Designing a minibinder against an archaeal thioredoxin

The binder covers a patch of this thioredoxin made of a helix and its neighbouring loops, where hydrophobic side chains lie beside charged and polar ones. It is a helical minibinder of 94 residues. All structures and binding outcomes here are computed predictions, and none comes from an experiment.

Target sequence: MELKFFESPTCPDCPAAKKNVKEILAKFKLLEKLKFFDISTDDGRIESLNCMVMGSPTLVVDEEVITKDILLDAKKLENELKGRIN

Starting binder: SSLAEKMKEASRKIRETVELLEKLVVELEEVLEKASKENRDKIEKAIKRVKRKMERALEMLRKLKDEEGFEILELLNKVLVKTVEEVREIIAAN

Predicted structure:
Amino acid sequence: MELKFFESPTCPDCPAAKKNVKEILAKFKLLEKLKFFDISTDDGRIESLNCMVMGSPTLVVDEEVITKDILLDAKKLENELKGRIN
Amino acid sequence: SSLAEKMKEASRKIRETVELLEKLVVELEEVLEKASKENRDKIEKAIKRVKRKMERALEMLRKLKDEEGFEILELLNKVLVKTVEEVREIIAAN
Repeated sequence: MELKFFESPTCPDCPAAKKNVKEILAKFKLLEKLKFFDISTDDGRIESLNCMVMGSPTLVVDEEVITKDILLDAKKLENELKGRIN
Repeated sequence: SSLAEKMKEASRKIRETVELLEKLVVELEEVLEKASKENRDKIEKAIKRVKRKMERALEMLRKLKDEEGFEILELLNKVLVKTVEEVREIIAAN
């Protein structure tokens, strides 16, 4: 299972989304599998393009994209991740 | 050279790579038809992933018209070229 979080230094929602993602993945004992990519860098942008992701914050679970509106809602995010982990 | 000339060159490179990927998808589909049950799921997922990347690449060509867009398109071609290499490896392994 691959877990990729895409962020940038200028992204105002990224701190809140990142906190939600880290807390929920810790509950599922998956936090250690989470990788971070800064899309303001070439390497981070390349990885976002590999995943067909344009913006931040974005979480990719294997090949499925979870966008900002879900990431900022901890209950929606937990439900979304629960359904994909199993 | 101007931004317009840079964008034409980037567009040409990306369209050429997408055309190559289109041909490789046909080969992947032929490989899928002959694949063992063990490999079918992996090959099907690869076909879907490549088709989505091709569709997204063409969307980005239509939408990205400024200097920042040009920089993204340059990286996109590198990503697509690596995708070509990955698909060729799958074809060769099967």

At the start, the binder's second helix rests Arg52, Lys53 and Arg56 against the target's Met52, and Met60 against the target's Leu49 and Met54. Binder Arg49 forms a salt bridge with target Glu63. From the binder's third helix, Leu75 meets the target's Asp42, Arg45 and Ile46, while Val79 meets its Ile46, Leu49 and Asn50. Every mutation is made in the binder, and each mutant is built from and compared with the running best, initially this starting design.

Can I order arginine 56 to leucine without worrying about losing binding? Prediction: yes, binding should improve. Arginine touches the target's Met52, while leucine also reaches Met54. A hydrophobic side chain probably suits these methionines better than a charged one. This mutant becomes the running best.

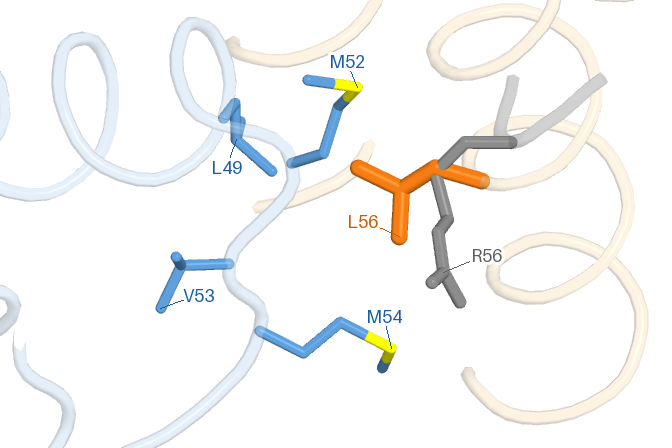
Arginine 56 to leucine beside target Leu49, Met52, Val53 and Met54, with the old side chain gray, the new one orange and target residues blue. Each close-up shows one of several predicted models, with close polar atoms joined by dashes; the description keeps to bonds found in a majority of the models.

Leucine 75 to aspartate: keep or toss, binding-wise? Prediction: toss; binding worsens. Aspartate forms a salt bridge with target Arg45 and still touches Ile46, but loses leucine's contact with Asp42. Binder Met60 also leaves target Met54. The new charge pair apparently cannot repay the lost packing.

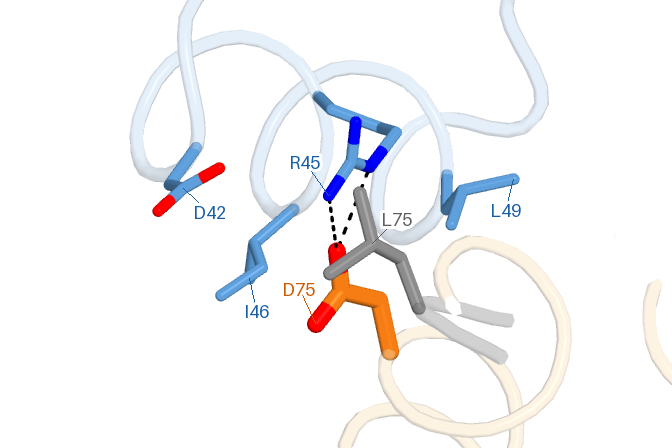
Leucine 75 to aspartate, with target Asp42, Arg45, Ile46 and Leu49.

Where does a mutant with glutamate 59 to glutamine and leucine 75 to alanine stand relative to the running best? Prediction: far behind. It has no reliable placement on the target. Glu59 has no lasting contact to lose, so shrinking Leu75 is the likelier cause, though the mutations are not separated.

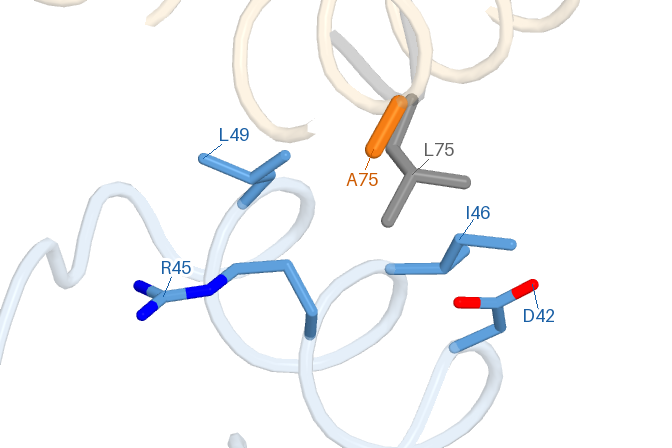
Leucine 75 to alanine, overlaid on the earlier pose, with target Asp42, Arg45, Ile46 and Leu49.

True or false: leucine 56 to glutamine with leucine 75 to lysine binds less tightly than the running best. Prediction: true, much less tightly. The binder's position becomes uncertain. Leucines that meet the target's methionines and Ile46 both give way to polar side chains, and either loss could be responsible.

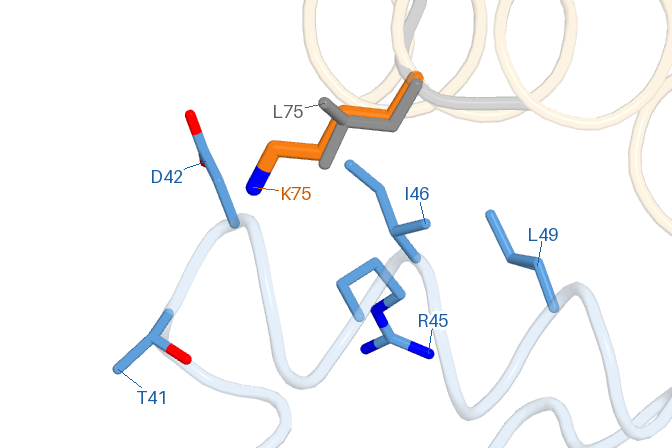
Leucine 75 to lysine, overlaid on the earlier pose, with target Thr41, Asp42, Arg45, Ile46 and Leu49.

Can I order methionine 60 to tryptophan with leucine 75 to tryptophan and retain binding? Prediction: no, binding likely drops sharply. No dependable complex emerges. Both original residues already lie against the target, so large rigid rings may be too much for one or both sites.

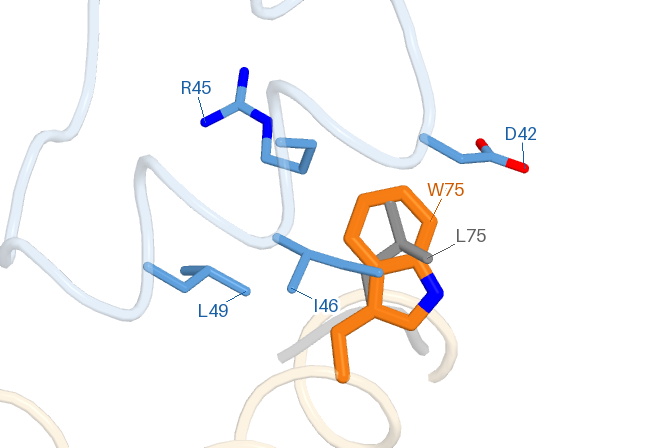
Leucine 75 to tryptophan, with target Asp42, Arg45, Ile46 and Leu49.

Leucine 76 to valine: keep or toss? Prediction: toss; binding weakens. Leucine only grazes target Leu49 and valine sits more fully against it, but binder Ile72 loses target Arg45 and binder Val79 loses target Asn50. The shorter, branched side chain may shift how the third helix sits.

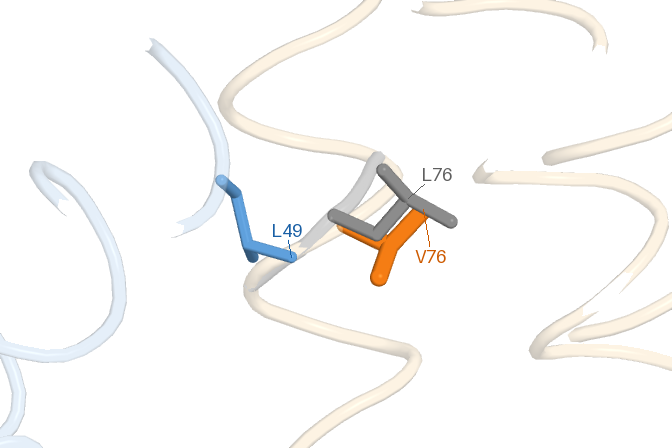
Leucine 76 to valine, with target Leu49.

Where does glutamate 71 to arginine stand relative to the running best? Prediction: ahead of it. Glutamate makes no consistent contact, whereas arginine forms a salt bridge with target Asp42 and a hydrogen bond to the backbone of target Ser40. These seem to outweigh the nearby positive charge of target Arg45. Binder Lys63 and Leu76 also settle against target Met54 and Leu49, respectively. Arg71 is carried forward.

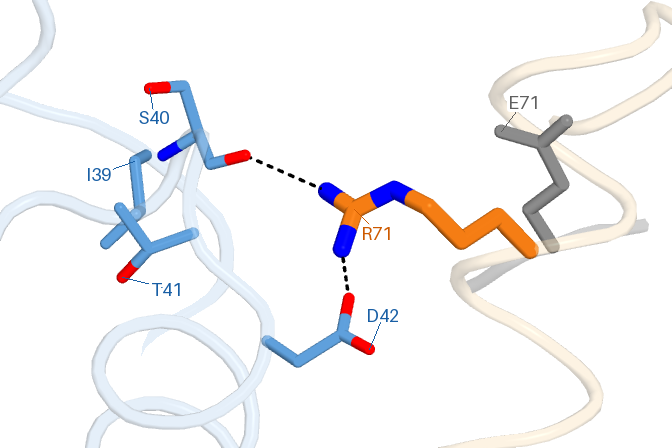
Glutamate 71 to arginine, with target Ile39, Ser40, Thr41 and Asp42.

True or false: leucine 56 to alanine with leucine 75 to lysine binds less tightly than the running best. Prediction: true, by a wide margin. Alanine loses the target's Met52 and Met54. Lysine keeps leucine's neighbours and pairs with target Asp42, but binder Arg71 loses its own salt bridge there. The new bridge thus seems merely to replace an old one, and either mutation may contribute to the drop.

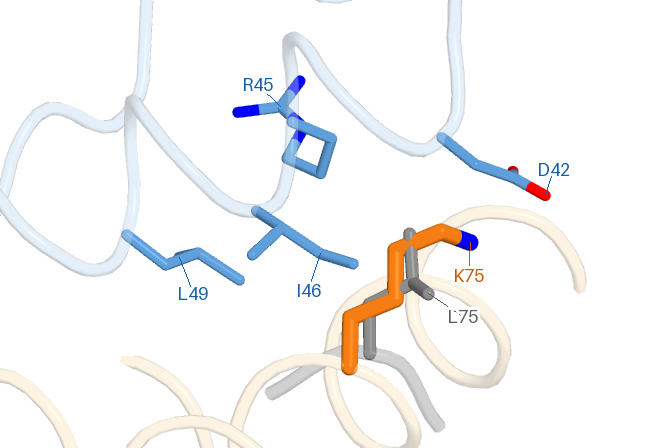
Leucine 75 to lysine, with target Asp42, Arg45, Ile46 and Leu49.

Can I order methionine 60 to leucine with phenylalanine 70 to histidine without losing binding? Prediction: yes, binding should improve. Leu60 keeps target Met54 but gives up Leu49, which binder Ile72 now reaches. Binder Lys63 and Leu76 lose their recent contacts, and neither residue at position 70 engages the target. These shifts do not clearly explain the gain or assign it to either mutation. Both enter the running best.

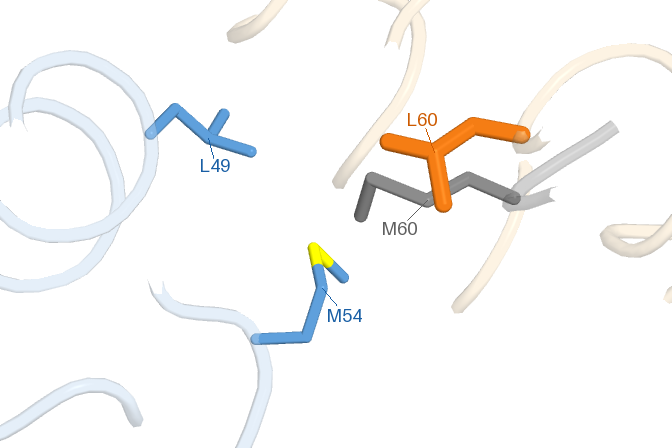
Methionine 60 to leucine, with target Leu49 and Met54.

Glutamate 55 to proline: keep or toss? Prediction: toss; binding worsens. Neither residue has a lasting target contact, yet binder Ile72 loses target Arg45. Proline cannot donate the backbone hydrogen bond a helix needs, so it probably distorts the second helix next to Leu56.

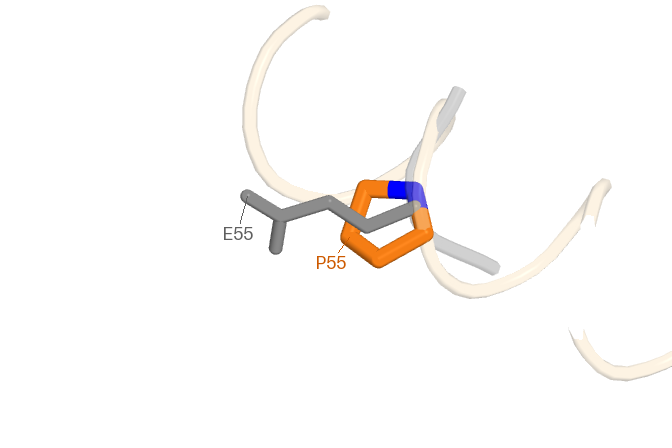
Glutamate 55 to proline, with no target residue near enough to draw.

How does lysine 53 to glutamate with leucine 75 to phenylalanine compare with the running best? Prediction: it falls far behind. The binder finds no convincing position. One mutation reverses a charge beside target Asn50 and Met52, and the other puts a ring against the target's helix. Their effects cannot be told apart.

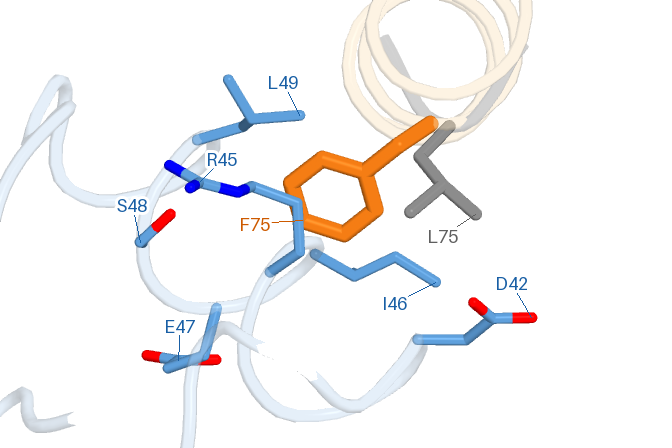
Leucine 75 to phenylalanine, overlaid on the earlier pose, with target Asp42, Arg45, Ile46, Glu47, Ser48 and Leu49.

True or false: leucine 76 to lysine binds less tightly than the running best. Prediction: true, far less tightly. Although Leu76 only brushes target Leu49, replacing it leaves the complex poorly defined. The leucine may support the binder's own helix packing, where a buried charge would be costly.

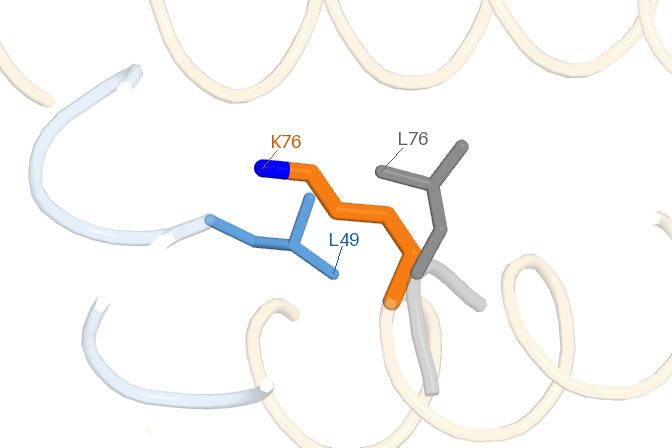
Leucine 76 to lysine, with target Leu49.

Can I order leucine 75 to asparagine with leucine 76 to isoleucine and preserve binding? Prediction: no, binding likely drops. Asn75 hydrogen-bonds to target Asp42 and still touches Arg45 and Ile46. Ile76 rests against target Leu49, which binder Ile72 loses. Both positions lose ground when changed alone in earlier mutants, so either could be responsible here.

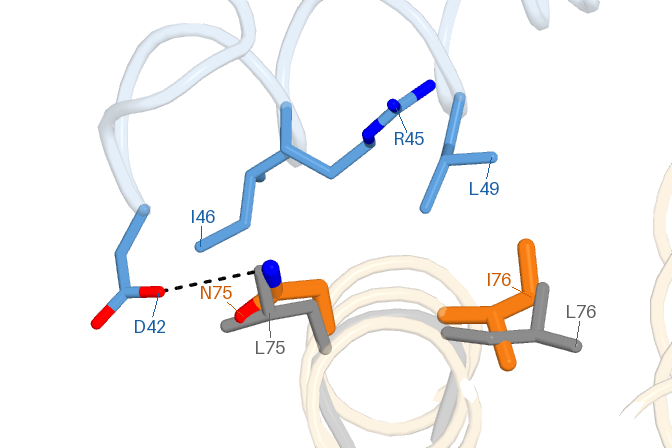
Leucine 75 to asparagine and leucine 76 to isoleucine, with target Asp42, Arg45, Ile46 and Leu49.

Arginine 71 to phenylalanine: keep or toss? Prediction: toss; binding is much worse. In the running best, arginine pairs with target Asp42 and hydrogen-bonds to the backbone of Ser40 and Thr41. Phenylalanine can only lean on Asp42. Binder Ile72 and Leu75 also lose target Arg45 and Asp42, respectively, suggesting that the ring disturbs its neighbours.

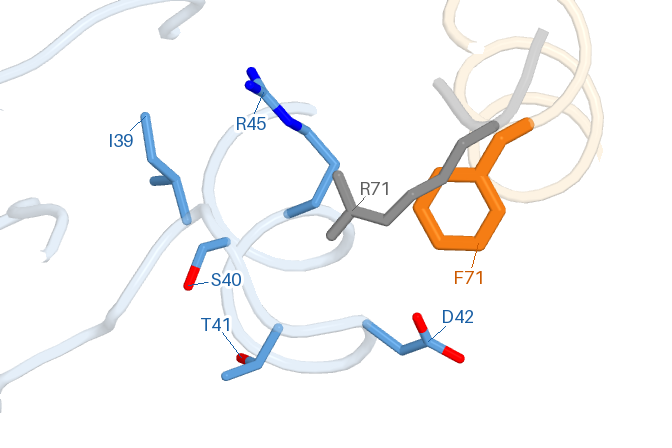
Arginine 71 to phenylalanine, with target Ile39, Ser40, Thr41, Asp42 and Arg45.

Where does leucine 56 to valine with isoleucine 72 to valine stand relative to the running best? Prediction: behind it. Val56 keeps target Met54 but loses Met52, and Val72 keeps target Arg45 but loses Leu49. Binder Glu59 and Leu76 pick up contacts, while the salt bridge from binder Arg49 to target Glu63 disappears. Both shortened side chains cover less hydrophobic surface, which plausibly explains the decline.

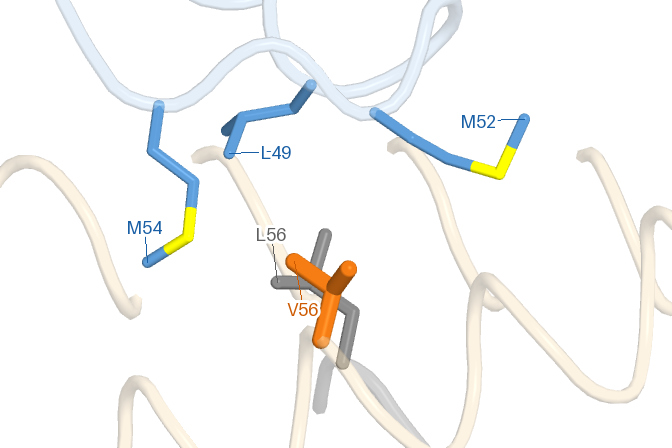
Leucine 56 to valine, with target Leu49, Met52 and Met54.

True or false: arginine 71 to leucine binds less tightly than the running best. Prediction: true, binding is weaker. Leucine hardly reaches target Asp42 and offers no salt bridge or side-chain hydrogen bond. Together with the phenylalanine result, this suggests that arginine's polar interactions matter more here than bulk.

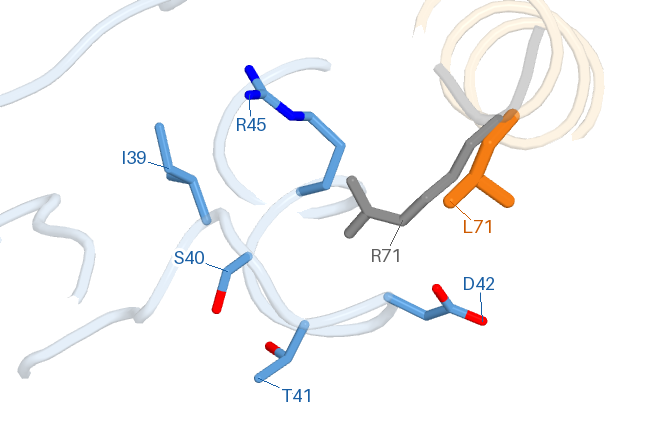
Arginine 71 to leucine, with target Ile39, Ser40, Thr41, Asp42 and Arg45.

Can I order arginine 15 to histidine with leucine 56 to phenylalanine without losing binding? Prediction: yes, binding should improve. Phe56 retains the target's Met52 and Met54 and adds Leu49, its broad ring spanning the hydrophobic patch. Position 15, in the first helix, engages the target neither before nor after. The ring is therefore the likelier source of the gain, though it is not tested alone. Both mutations are carried forward.

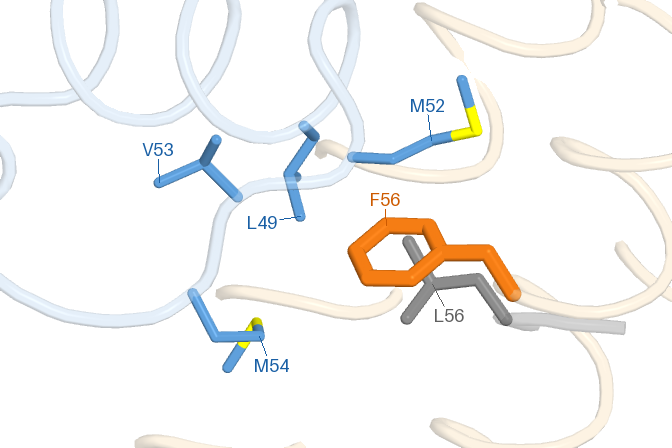
Leucine 56 to phenylalanine, with target Leu49, Met52, Val53 and Met54.

Lysine 78 to isoleucine: keep or toss? Prediction: either; binding is about the same. Neither side chain holds a contact with the target, so the added hydrophobicity seems to have nothing to act on. The running best keeps its lysine.

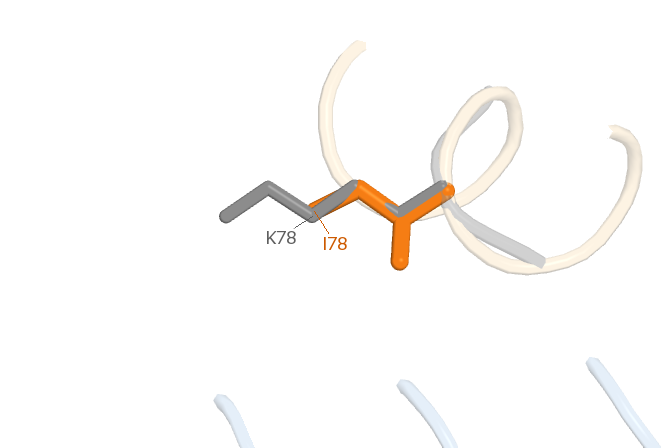
Lysine 78 to isoleucine, with no target residue near enough to draw.

Where does phenylalanine 56 to valine stand relative to the running best? Prediction: far behind. The contacts from this position to target Leu49, Met52 and Met54 all vanish. Valine is hydrophobic but apparently too short, so reach seems to matter as well as chemistry.

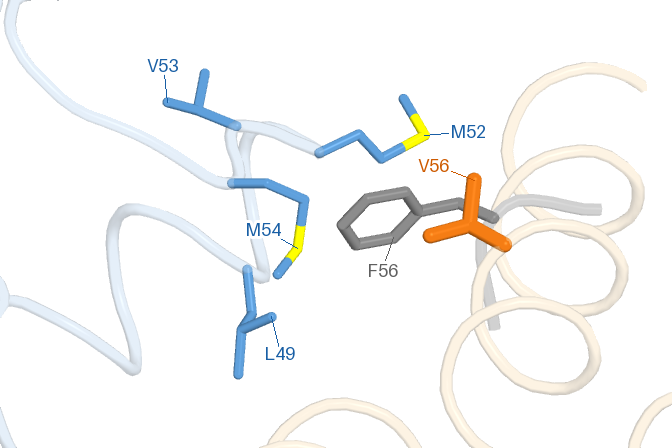
Phenylalanine 56 to valine, with target Leu49, Met52, Val53 and Met54.

The best design overall carries arginine 15 to histidine, arginine 56 to phenylalanine, methionine 60 to leucine, phenylalanine 70 to histidine and glutamate 71 to arginine. It is predicted to bind far better than the start, with a confidently modelled interface.

Final binder: SSLAEKMKEASRKIHETVELLEKLVVELEEVLEKASKENRDKIEKAIKRVKRKMEFALELLRKLKDEEGHRILELLNKVLVKTVEEVREIIAAN

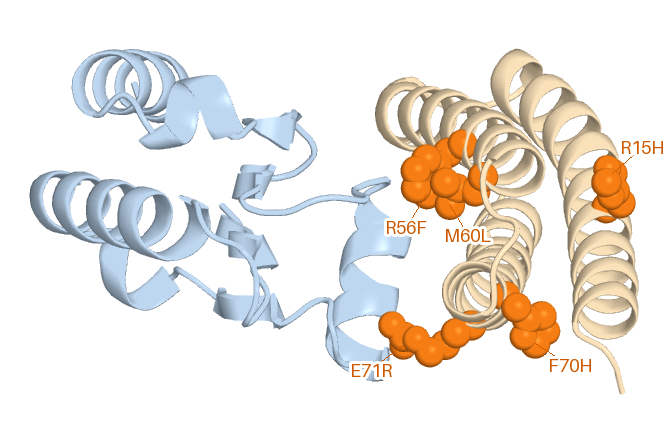
The final complex, with the target pale blue, the binder pale orange and side chains that differ from the start as orange spheres.

The predictions favor covering the target's Leu49, Met52 and Met54 with a large hydrophobic side chain at binder position 56, where phenylalanine appears in the best design and leucine also improves on arginine. Binder Leu60 and Ile72 add to that cover, Arg52 and Lys53 flank target Met52, and Lys53 hydrogen-bonds to target Asn50. Along the target's helix, they favor leucine at binder position 75 against Asp42, Arg45 and Ile46, with Val79 alongside and Leu76 retained. At the polar edge, they favor arginine at binder position 71, paired with target Asp42.

They disfavor short side chains at 56, hydrophobic ones at 71, valine or lysine at 76, and proline within the second helix. Every mutant that replaces Leu75 is predicted to bind worse, even when it gains a salt bridge or hydrogen bond, although only aspartate is tested there alone.